# Minibinder designs against a bacterial COQ10 START domain protein

The target was a bacterial coenzyme Q-binding protein COQ10 START domain-containing protein.

Target sequence: MSKVSISKTIDIPAKHFYAVVCDFEKYPEFISEITSAKTVSKKKEQVSFTLNLMKTFHYTLQFRTLENREVSWEMVESNLFKKNSGCWTLEPQNGKTKVTYTLDVEFGFFAPSMIVNAMVKKDMPRVVDRFETRSQALSKVK

Starting binder: DDEDDDEDDEEEDEILFELIEETLKLSEKILKILKYIIEILKKQLEKSKDEKERKILEKLIEKKEDGIVFRRIFAKRLIQYMQENQ

Predicted complex (target, then binder):
């Protein structure tokens, strides 16, 4: 398995972080590489993302959730990825949350899994930080 | 124990960097091939009058053009990764 995972304890209640992760159409507001996120299924469980890196790339993910505990996905289609699945697992800890972020990514062109996993693992803390910062920003209005 | 951990980390980094270098060399060769294939496909598209054939060619060209762009992005990130991890 080419899955990579990190964990971080953040000072945000699980309910609040879960709400940010599940607000898929708002991702462009705080993830600069994503220019569009549109729900494309009647069930609202499939979301199509547009990624703008010198050229526009697309991927559609099918999500599954367990309220306040887990958000996972599998790829439906993409012009970039061969495989894109992952999971947020949220474990409440005295008003804080232990967040585990897991990814399983393959590209449509050859790249050794050792390289892909190393690069993905290098970037994962930044992804967690963006969701943490967004969650904190939304809490400040109080 | 700590010394063994340091030596193991250095060996793993060395293997990873060698693999990255070989992957970059391969990627350069693949980019040249993709550009040549795209040129051929575009010439075929210019001659084609069959709508089914045209749609197939357009999709193939787009897929290969996407591949070129992403491979360039990927190569850039590999080089950056090597620089950041010395």
């Amino acid at each position: 398995m080419s899955k990579v995972s990190i964990s971080k304890t953040i000072d945000i209640p699980a309910k609040h972080f879960y709400a940010v992760v599940c607000d898929f159409e708002k991702y462009p507001e705080f993830i600069s590489e994503i220019t569009s996120a549109k729900t494309v299924s009647k069930k609202k469980e499939q979301v199509s993302f547009t990624l703008n890196l010198m050229k526009t790339f697309h991927y559609t993910l099918q999500f599954r959730t367990l309220e306040n505990r887990e958000v996972s996905w599998e790829m439906v289609e993409s012009n970039l990825f061969k495989k894109n699945s992952g999971c947020w697992t949220l474990e409440p800890q005295n008003g804080k949350t232990k967040v585990t972020y897991t990814l399983d990514v393959e590209f449509g062109f050859f790249a050794p899994s050792m390289i892909v996993n190393a690069m993905v693992k290098k970037d994962m803390p930044r992804v967690v930080d963006r969701f943490e910062t967004r969650s904190q920003a939304l809490s400040k209005v109080k | 124990d700590d010394e063994d951990d340091d030596e193991d980390d250095e060996e793993e980094d060395e293997i990873l960097f060698e693999l990255i270098e070989e992957t970059l060399k391969l990627s350069e060769k693949i980019l040249k091939i993709l550009k040549y294939i795209i040129e051929i496909l575009k010439k075929q598209l210019e001659k084609s009058k069959d709508e089914k054939e045209r749609k197939i060619l357009e999709k193939l060209i787009e897929k290969k053009e996407d591949g070129i762009v992403f491979r360039r992005i990927f190569a850039k990130r590999l080089i950056q990764y090597m620089q950041e991890n010395q």

All structures and changes in binding described here were computed, not measured.

## Design 1

For L19V/F70W/Y81R, predicted target affinity was lower than for the starting binder, our initial template. In the template, Leu19 on helix 1 lay against target Pro112, Met114 and Ile115. On helix 2, Phe70 met target Phe57, Leu80, Phe107 and Phe109, while Tyr81 reached target Ala118 and Lys122. The variant could not be placed reliably, leaving the culprit unclear.

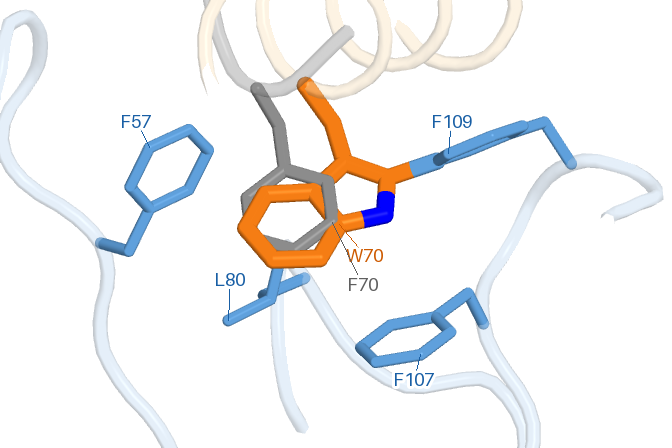
F70W beside target Phe57, Leu80, Phe107 and Phe109, with the old side chain gray, the new one orange and target residues blue. These views use one predicted model apiece and draw its polar contacts as dashes; the text follows the consensus of the predictions, so the two can differ.

## Design 2

The L16M/T23N/Y81E variant was expected to bind less tightly than the template. Leu16 had covered target Met114, Ile115 and Ala118, with Thr23 also on Ile115. No dependable complex emerged; more polar side chains at 23 and 81 may have suited this largely greasy target helix poorly.

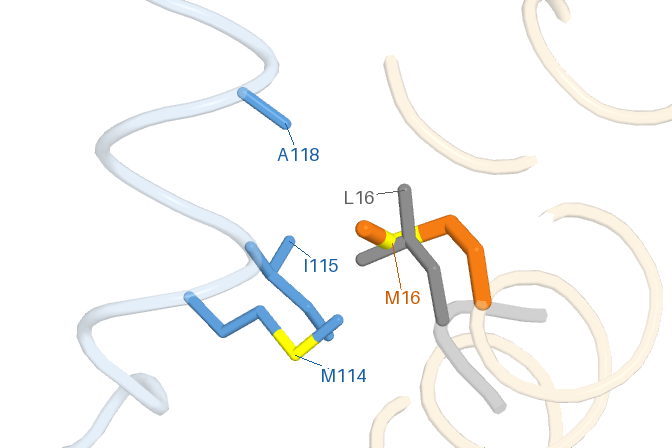
L16M with target Met114, Ile115 and Ala118.

## Design 3

F70G/R71Q was predicted to be a much stronger binder and became the template. Gly70 gave up most of the phenylalanine's contacts, only grazing target Phe57 and Phe109. Gln71 kept the arginine's contact with target Phe109, added Phe110 and hydrogen-bonded to its backbone. Binder Ile30 also reached Phe110, although some packing elsewhere was lost. Removing the ring perhaps let the binder settle against this loop, but the mutations were not tested separately.

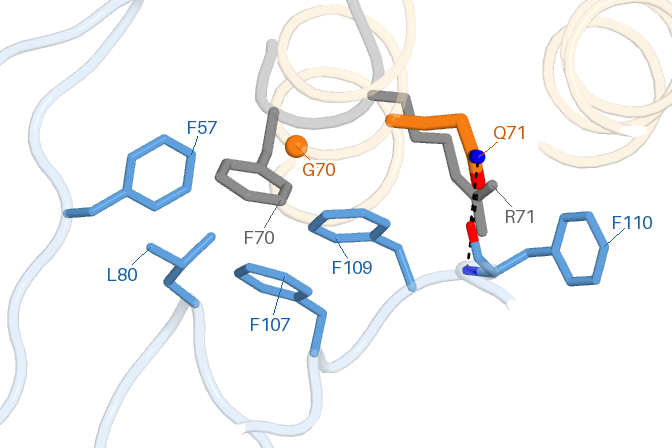
F70G/R71Q with target Phe57, Leu80, Phe107, Phe109 and Phe110.

## Design 4

G67Y raised predicted affinity and was carried forward. Glycine had only brushed target Phe109, whereas tyrosine lay against Gly108 and Phe109 and hydrogen-bonded to the Phe110 backbone. The ring probably helped by covering exposed loop surface.

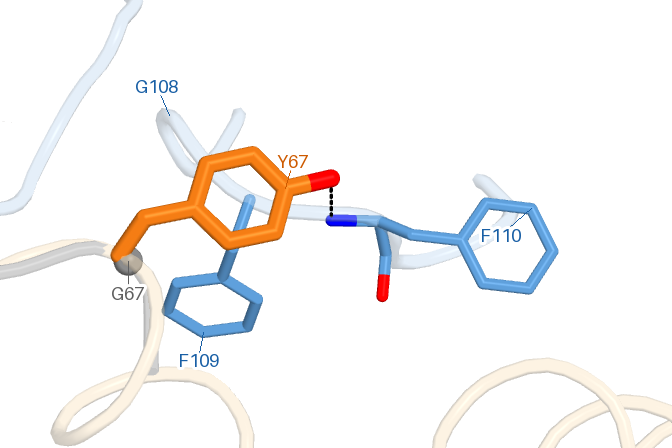
G67Y with target Gly108, Phe109 and Phe110.

## Design 5

V69D/Y81H was expected to bind about as tightly as the template, which stayed in place. Asp69 lost valine's contact with target Phe57 but formed a salt bridge with Lys55. His81 kept target Met119 and let go of Lys122. The new charge pair may have offset the lost packing.

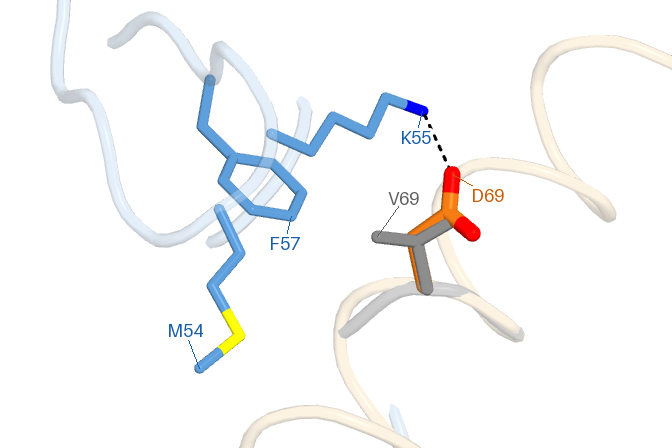
V69D with target Met54, Lys55 and Phe57.

## Design 6

Built from the same template, L16I/E21D was neither stronger nor weaker in predicted binding. Ile16 retained target Met114 but lost Ile115 and Ala118, suggesting some slack at this end of helix 1. Neither acid at binder position 21 made a lasting contact.

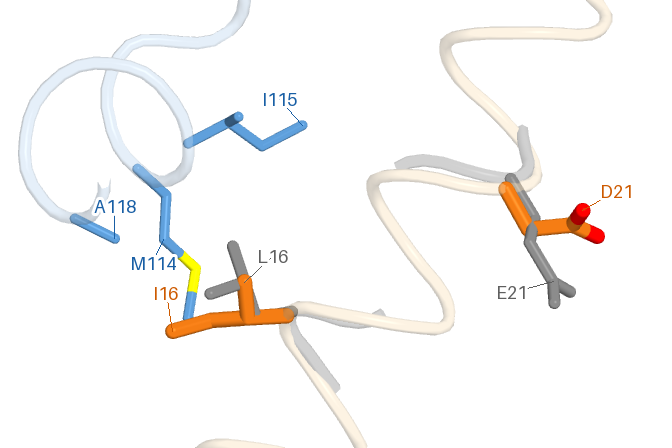
L16I/E21D with target Met114, Ile115 and Ala118.

## Design 7

For Y81I, computed affinity was similar to the template's. Isoleucine stayed on target Met119 but lost Lys122, and binder Arg77 came close to that like-charged lysine. The tyrosine ring was apparently dispensable.

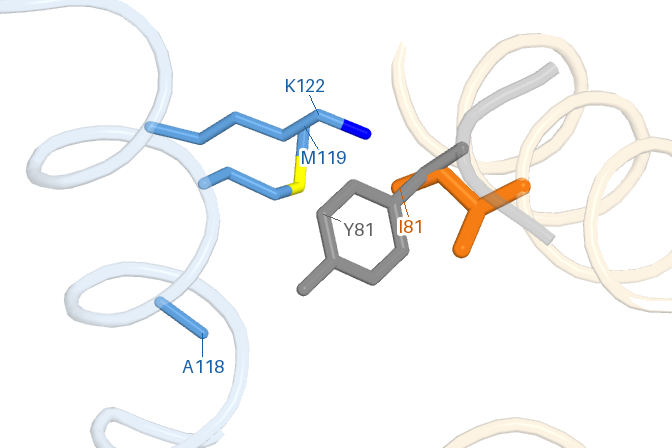
Y81I with target Ala118, Met119 and Lys122.

## Design 8

The E12D/D66R variant was predicted to bind about as well as the template. Position 12 only skimmed target Met114 either way. Arg66 traded aspartate's salt bridge to target Lys55 for packing against Lys55, Phe57 and Asn79 and a hydrogen bond to the Thr56 backbone. Binder Glu65 took over the salt bridge, which may have cushioned the charge reversal.

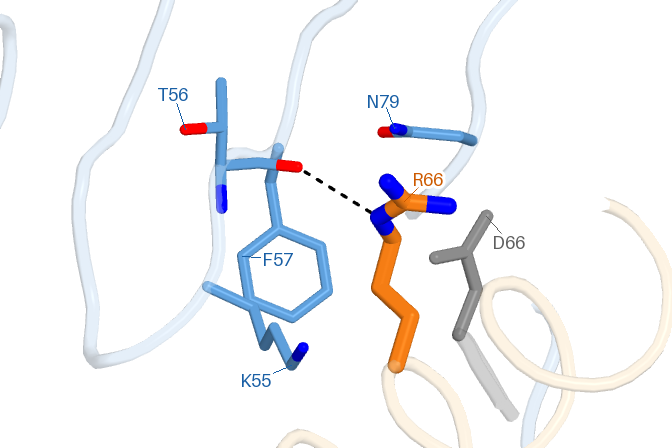
D66R with target Lys55, Thr56, Phe57 and Asn79.

## Design 9

F74K made a far weaker binder in the prediction. Phe74, on helix 2, had nestled among target Phe109, Ala111, Ile115, Val116 and Met119. With lysine there was no credible bound structure, probably because this hydrophobic pocket lost its ring and offered nothing to compensate a buried charge.

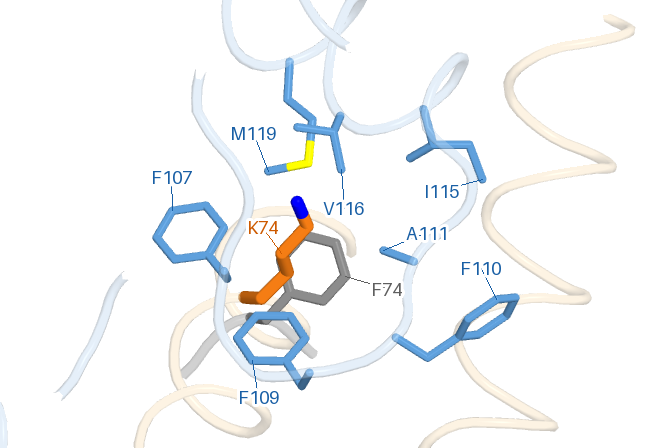
F74K with target Phe109, Ala111, Ile115, Val116 and Met119.

## Design 10

With L19G/F74H/L78Y, predicted affinity fell far below the template's, and the binding geometry was uncertain. Glycine removed the side chain that had covered target Pro112, Met114 and Ile115. Histidine put a polar ring in place of binder Phe74, and tyrosine enlarged a residue that had rested on target Met119. Any of these could have contributed.

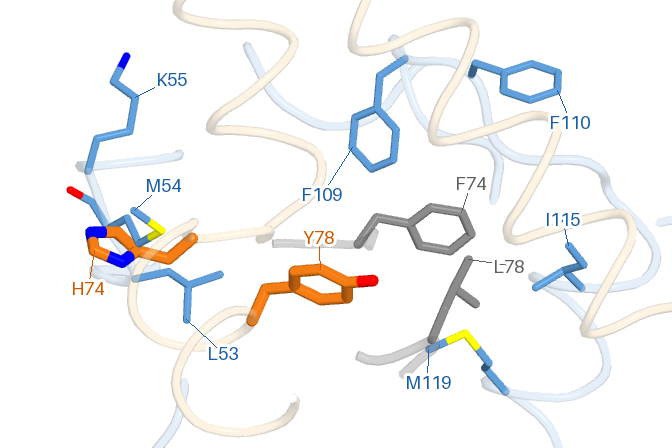
F74H/L78Y laid onto the template's pose, with target Met54, Phe109, Ile115 and Met119.

## Design 11

D66L/Y81F was expected to hold the target about as tightly as the template did. Leu66 replaced the salt bridge with packing against target Lys55, Phe57 and Asn79, while Phe81 kept target Met119 and Lys122 and added Ala118. Position 66 seemed not to need a charge.

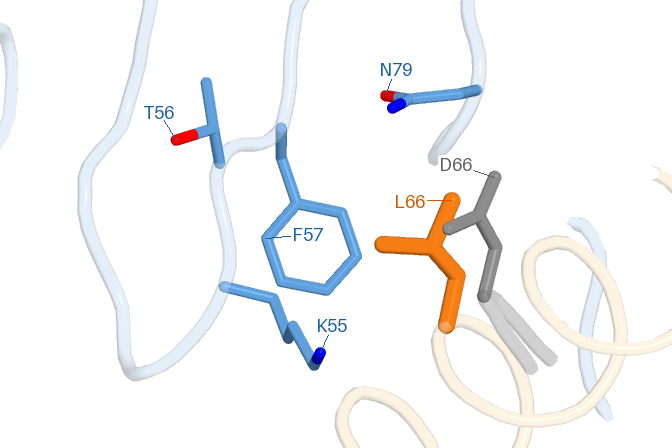
D66L with target Lys55, Thr56, Phe57 and Asn79.

## Design 12

The L16W/Y67L/F74I variant was modelled as a much weaker binder, with no trustworthy placement on the target. It added bulk where Leu16 had met the target helix, and removed the rings facing the target's Gly108–Phe110 loop and Phe109–Met119 pocket. Isoleucine may have filled that pocket poorly, although the other mutations could equally have been responsible.

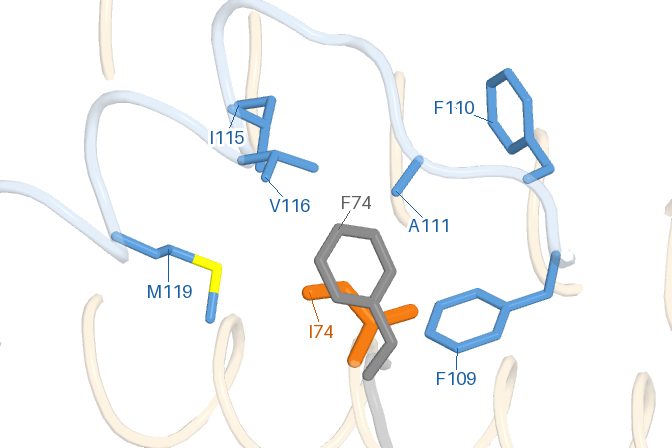
F74I with target Phe109, Ala111, Ile115, Val116 and Met119.

## Design 13

For Y67F/E84R, predicted affinity was about unchanged. Phe67 lost the hydrogen bond but lay along target Gly108, Phe109 and Phe110, suggesting that the ring mattered more than the hydroxyl. Glu84 had only grazed target Lys122, and arginine found no steady partner.

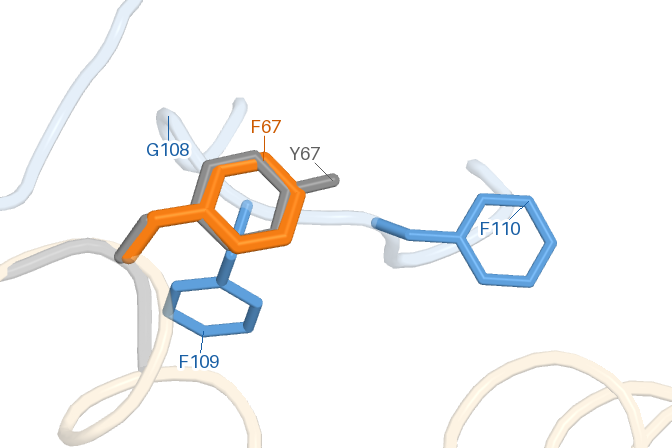
Y67F with target Gly108, Phe109 and Phe110.

## Design 14

Q71I/Y81I was expected to bind far less tightly than the template. Ile71 kept target Phe109 but lost both the packing and the backbone hydrogen bond at Phe110. Binder Thr23 also left Phe110 and Ile115, and Tyr67 shifted its hydrogen bond to target Gly108. Ile81 retained target Met119 and Lys122. Since Y81I alone had been neutral, losing the glutamine was the likely cause.

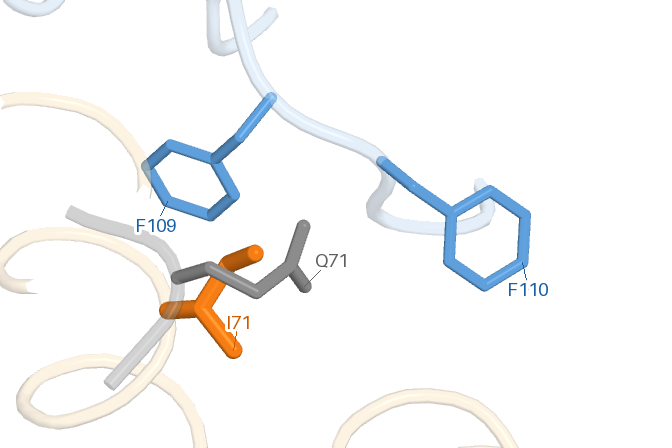
Q71I with target Phe109 and Phe110.

## Design 15

I37E/R72I/I73V came out as the stronger binder in the prediction and became the template. Arg72 had made no steady contact, whereas isoleucine reached target Met54. Val73 kept target Leu53 and Met54 but lost Phe57, and position 37 stayed out of contact. Extra hydrophobic cover on Met54 was a plausible explanation, though no variant isolated it.

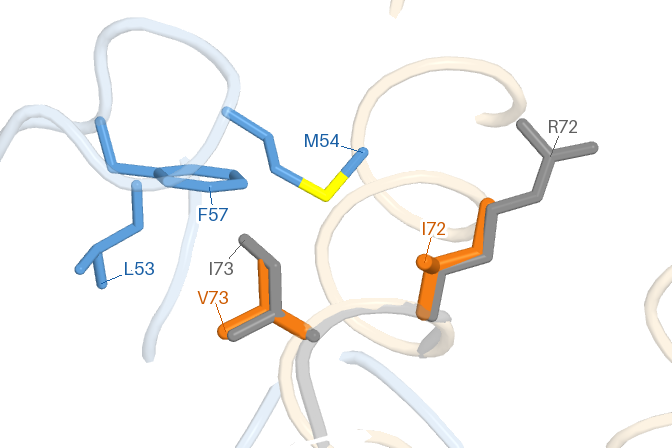
R72I/I73V with target Leu53, Met54 and Phe57.

## Design 16

With A75N/Y81L, computed affinity was similar to the new template's. Position 75 had no lasting target contact before or after. Leu81 kept target Lys122 but lost Met119, again suggesting a forgiving position.

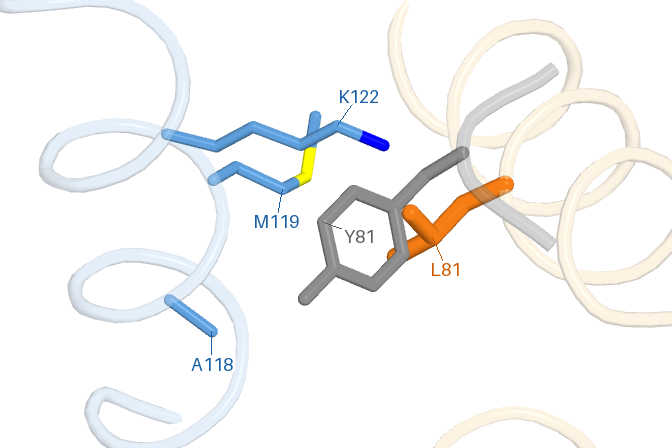
Y81L with target Ala118, Met119 and Lys122.

## Design 17

The S27W/Y81I variant was predicted to bind much less tightly. Ser27, on helix 1, had just brushed target Phe110. Tryptophan packed against target Phe109 and Ala111 and hydrogen-bonded to the Phe110 backbone, while binder Tyr67 and Gln71 lost their bonds to it. Ile81 lost target Lys122, but that had been tolerated on the previous template, so crowding by the indole seemed the likelier problem.

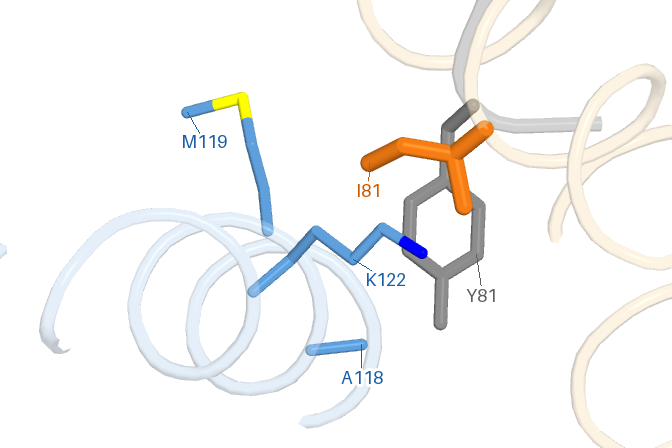
Y81I with target Ala118, Met119 and Lys122.

## Design 18

D5L/E22V/D50G was neither stronger nor weaker than the template in predicted binding. Binder positions 5 and 50 lay in loops and 22 on helix 1, and none engaged the target steadily before or after, consistent with the flat result.

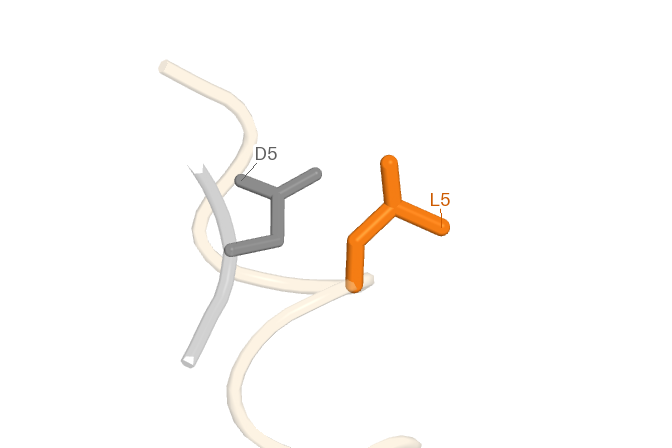
D5L, with the old binder laid onto the new pose and no target residue near enough to draw.

## Design 19

G70Y lowered predicted affinity sharply. Where glycine had hardly met the target, tyrosine packed against Phe57, Asn79, Leu80 and Phe109 and hydrogen-bonded to Asn79. However, binder Gln71 lost its packing on target Phe109, and Val73 left target Leu53. As with the original phenylalanine, a ring here may have kept helix 2 from seating well, despite its own contacts.

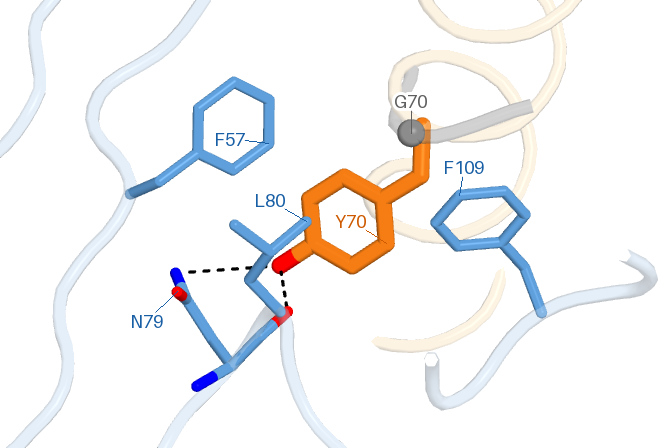
G70Y with target Phe57, Asn79, Leu80 and Phe109.

## What the predictions favor

Design 15 was the best overall, carrying I37E/G67Y/F70G/R71Q/R72I/I73V. Its complex was modelled with confidence, and it was predicted to bind far better than the starting binder.

Final binder: DDEDDDEDDEEEDEILFELIEETLKLSEKILKILKYEIEILKKQLEKSKDEKERKILEKLIEKKEDYIVGQIVFAKRLIQYMQENQ

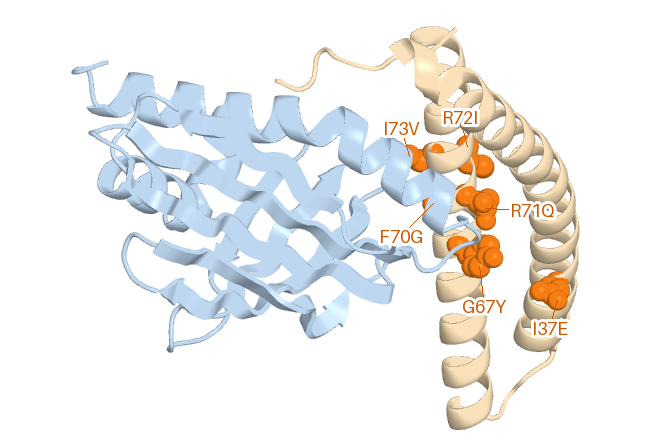
The final complex, with the target pale blue, the binder pale orange and side chains that differ from the start as orange spheres.

The predictions favored a mostly hydrophobic binder face fitted closely around the target's Gly108–Ala111 loop. On helix 2, that meant an aromatic ring at 67, glycine at 70, glutamine at 71 to bond with the target Phe110 backbone, and phenylalanine at 74 in the pocket between target Phe109 and Met119. Aliphatic residues at 72 and 73 covered target Met54. On helix 1, Leu16, Leu19, Ile20 and Thr23 lay along the target's Met114–Ala118 stretch, and Leu26 and Ile30 met target Phe110, although their individual contributions were not isolated.

Binder positions 66, 69 and 81 accepted different side chains without predicted gain. The changes to avoid were a charge at 74, loss of the glutamine at 71, and large rings at 70 and probably 27, where new contacts appeared to come at the expense of the fit around the target loop.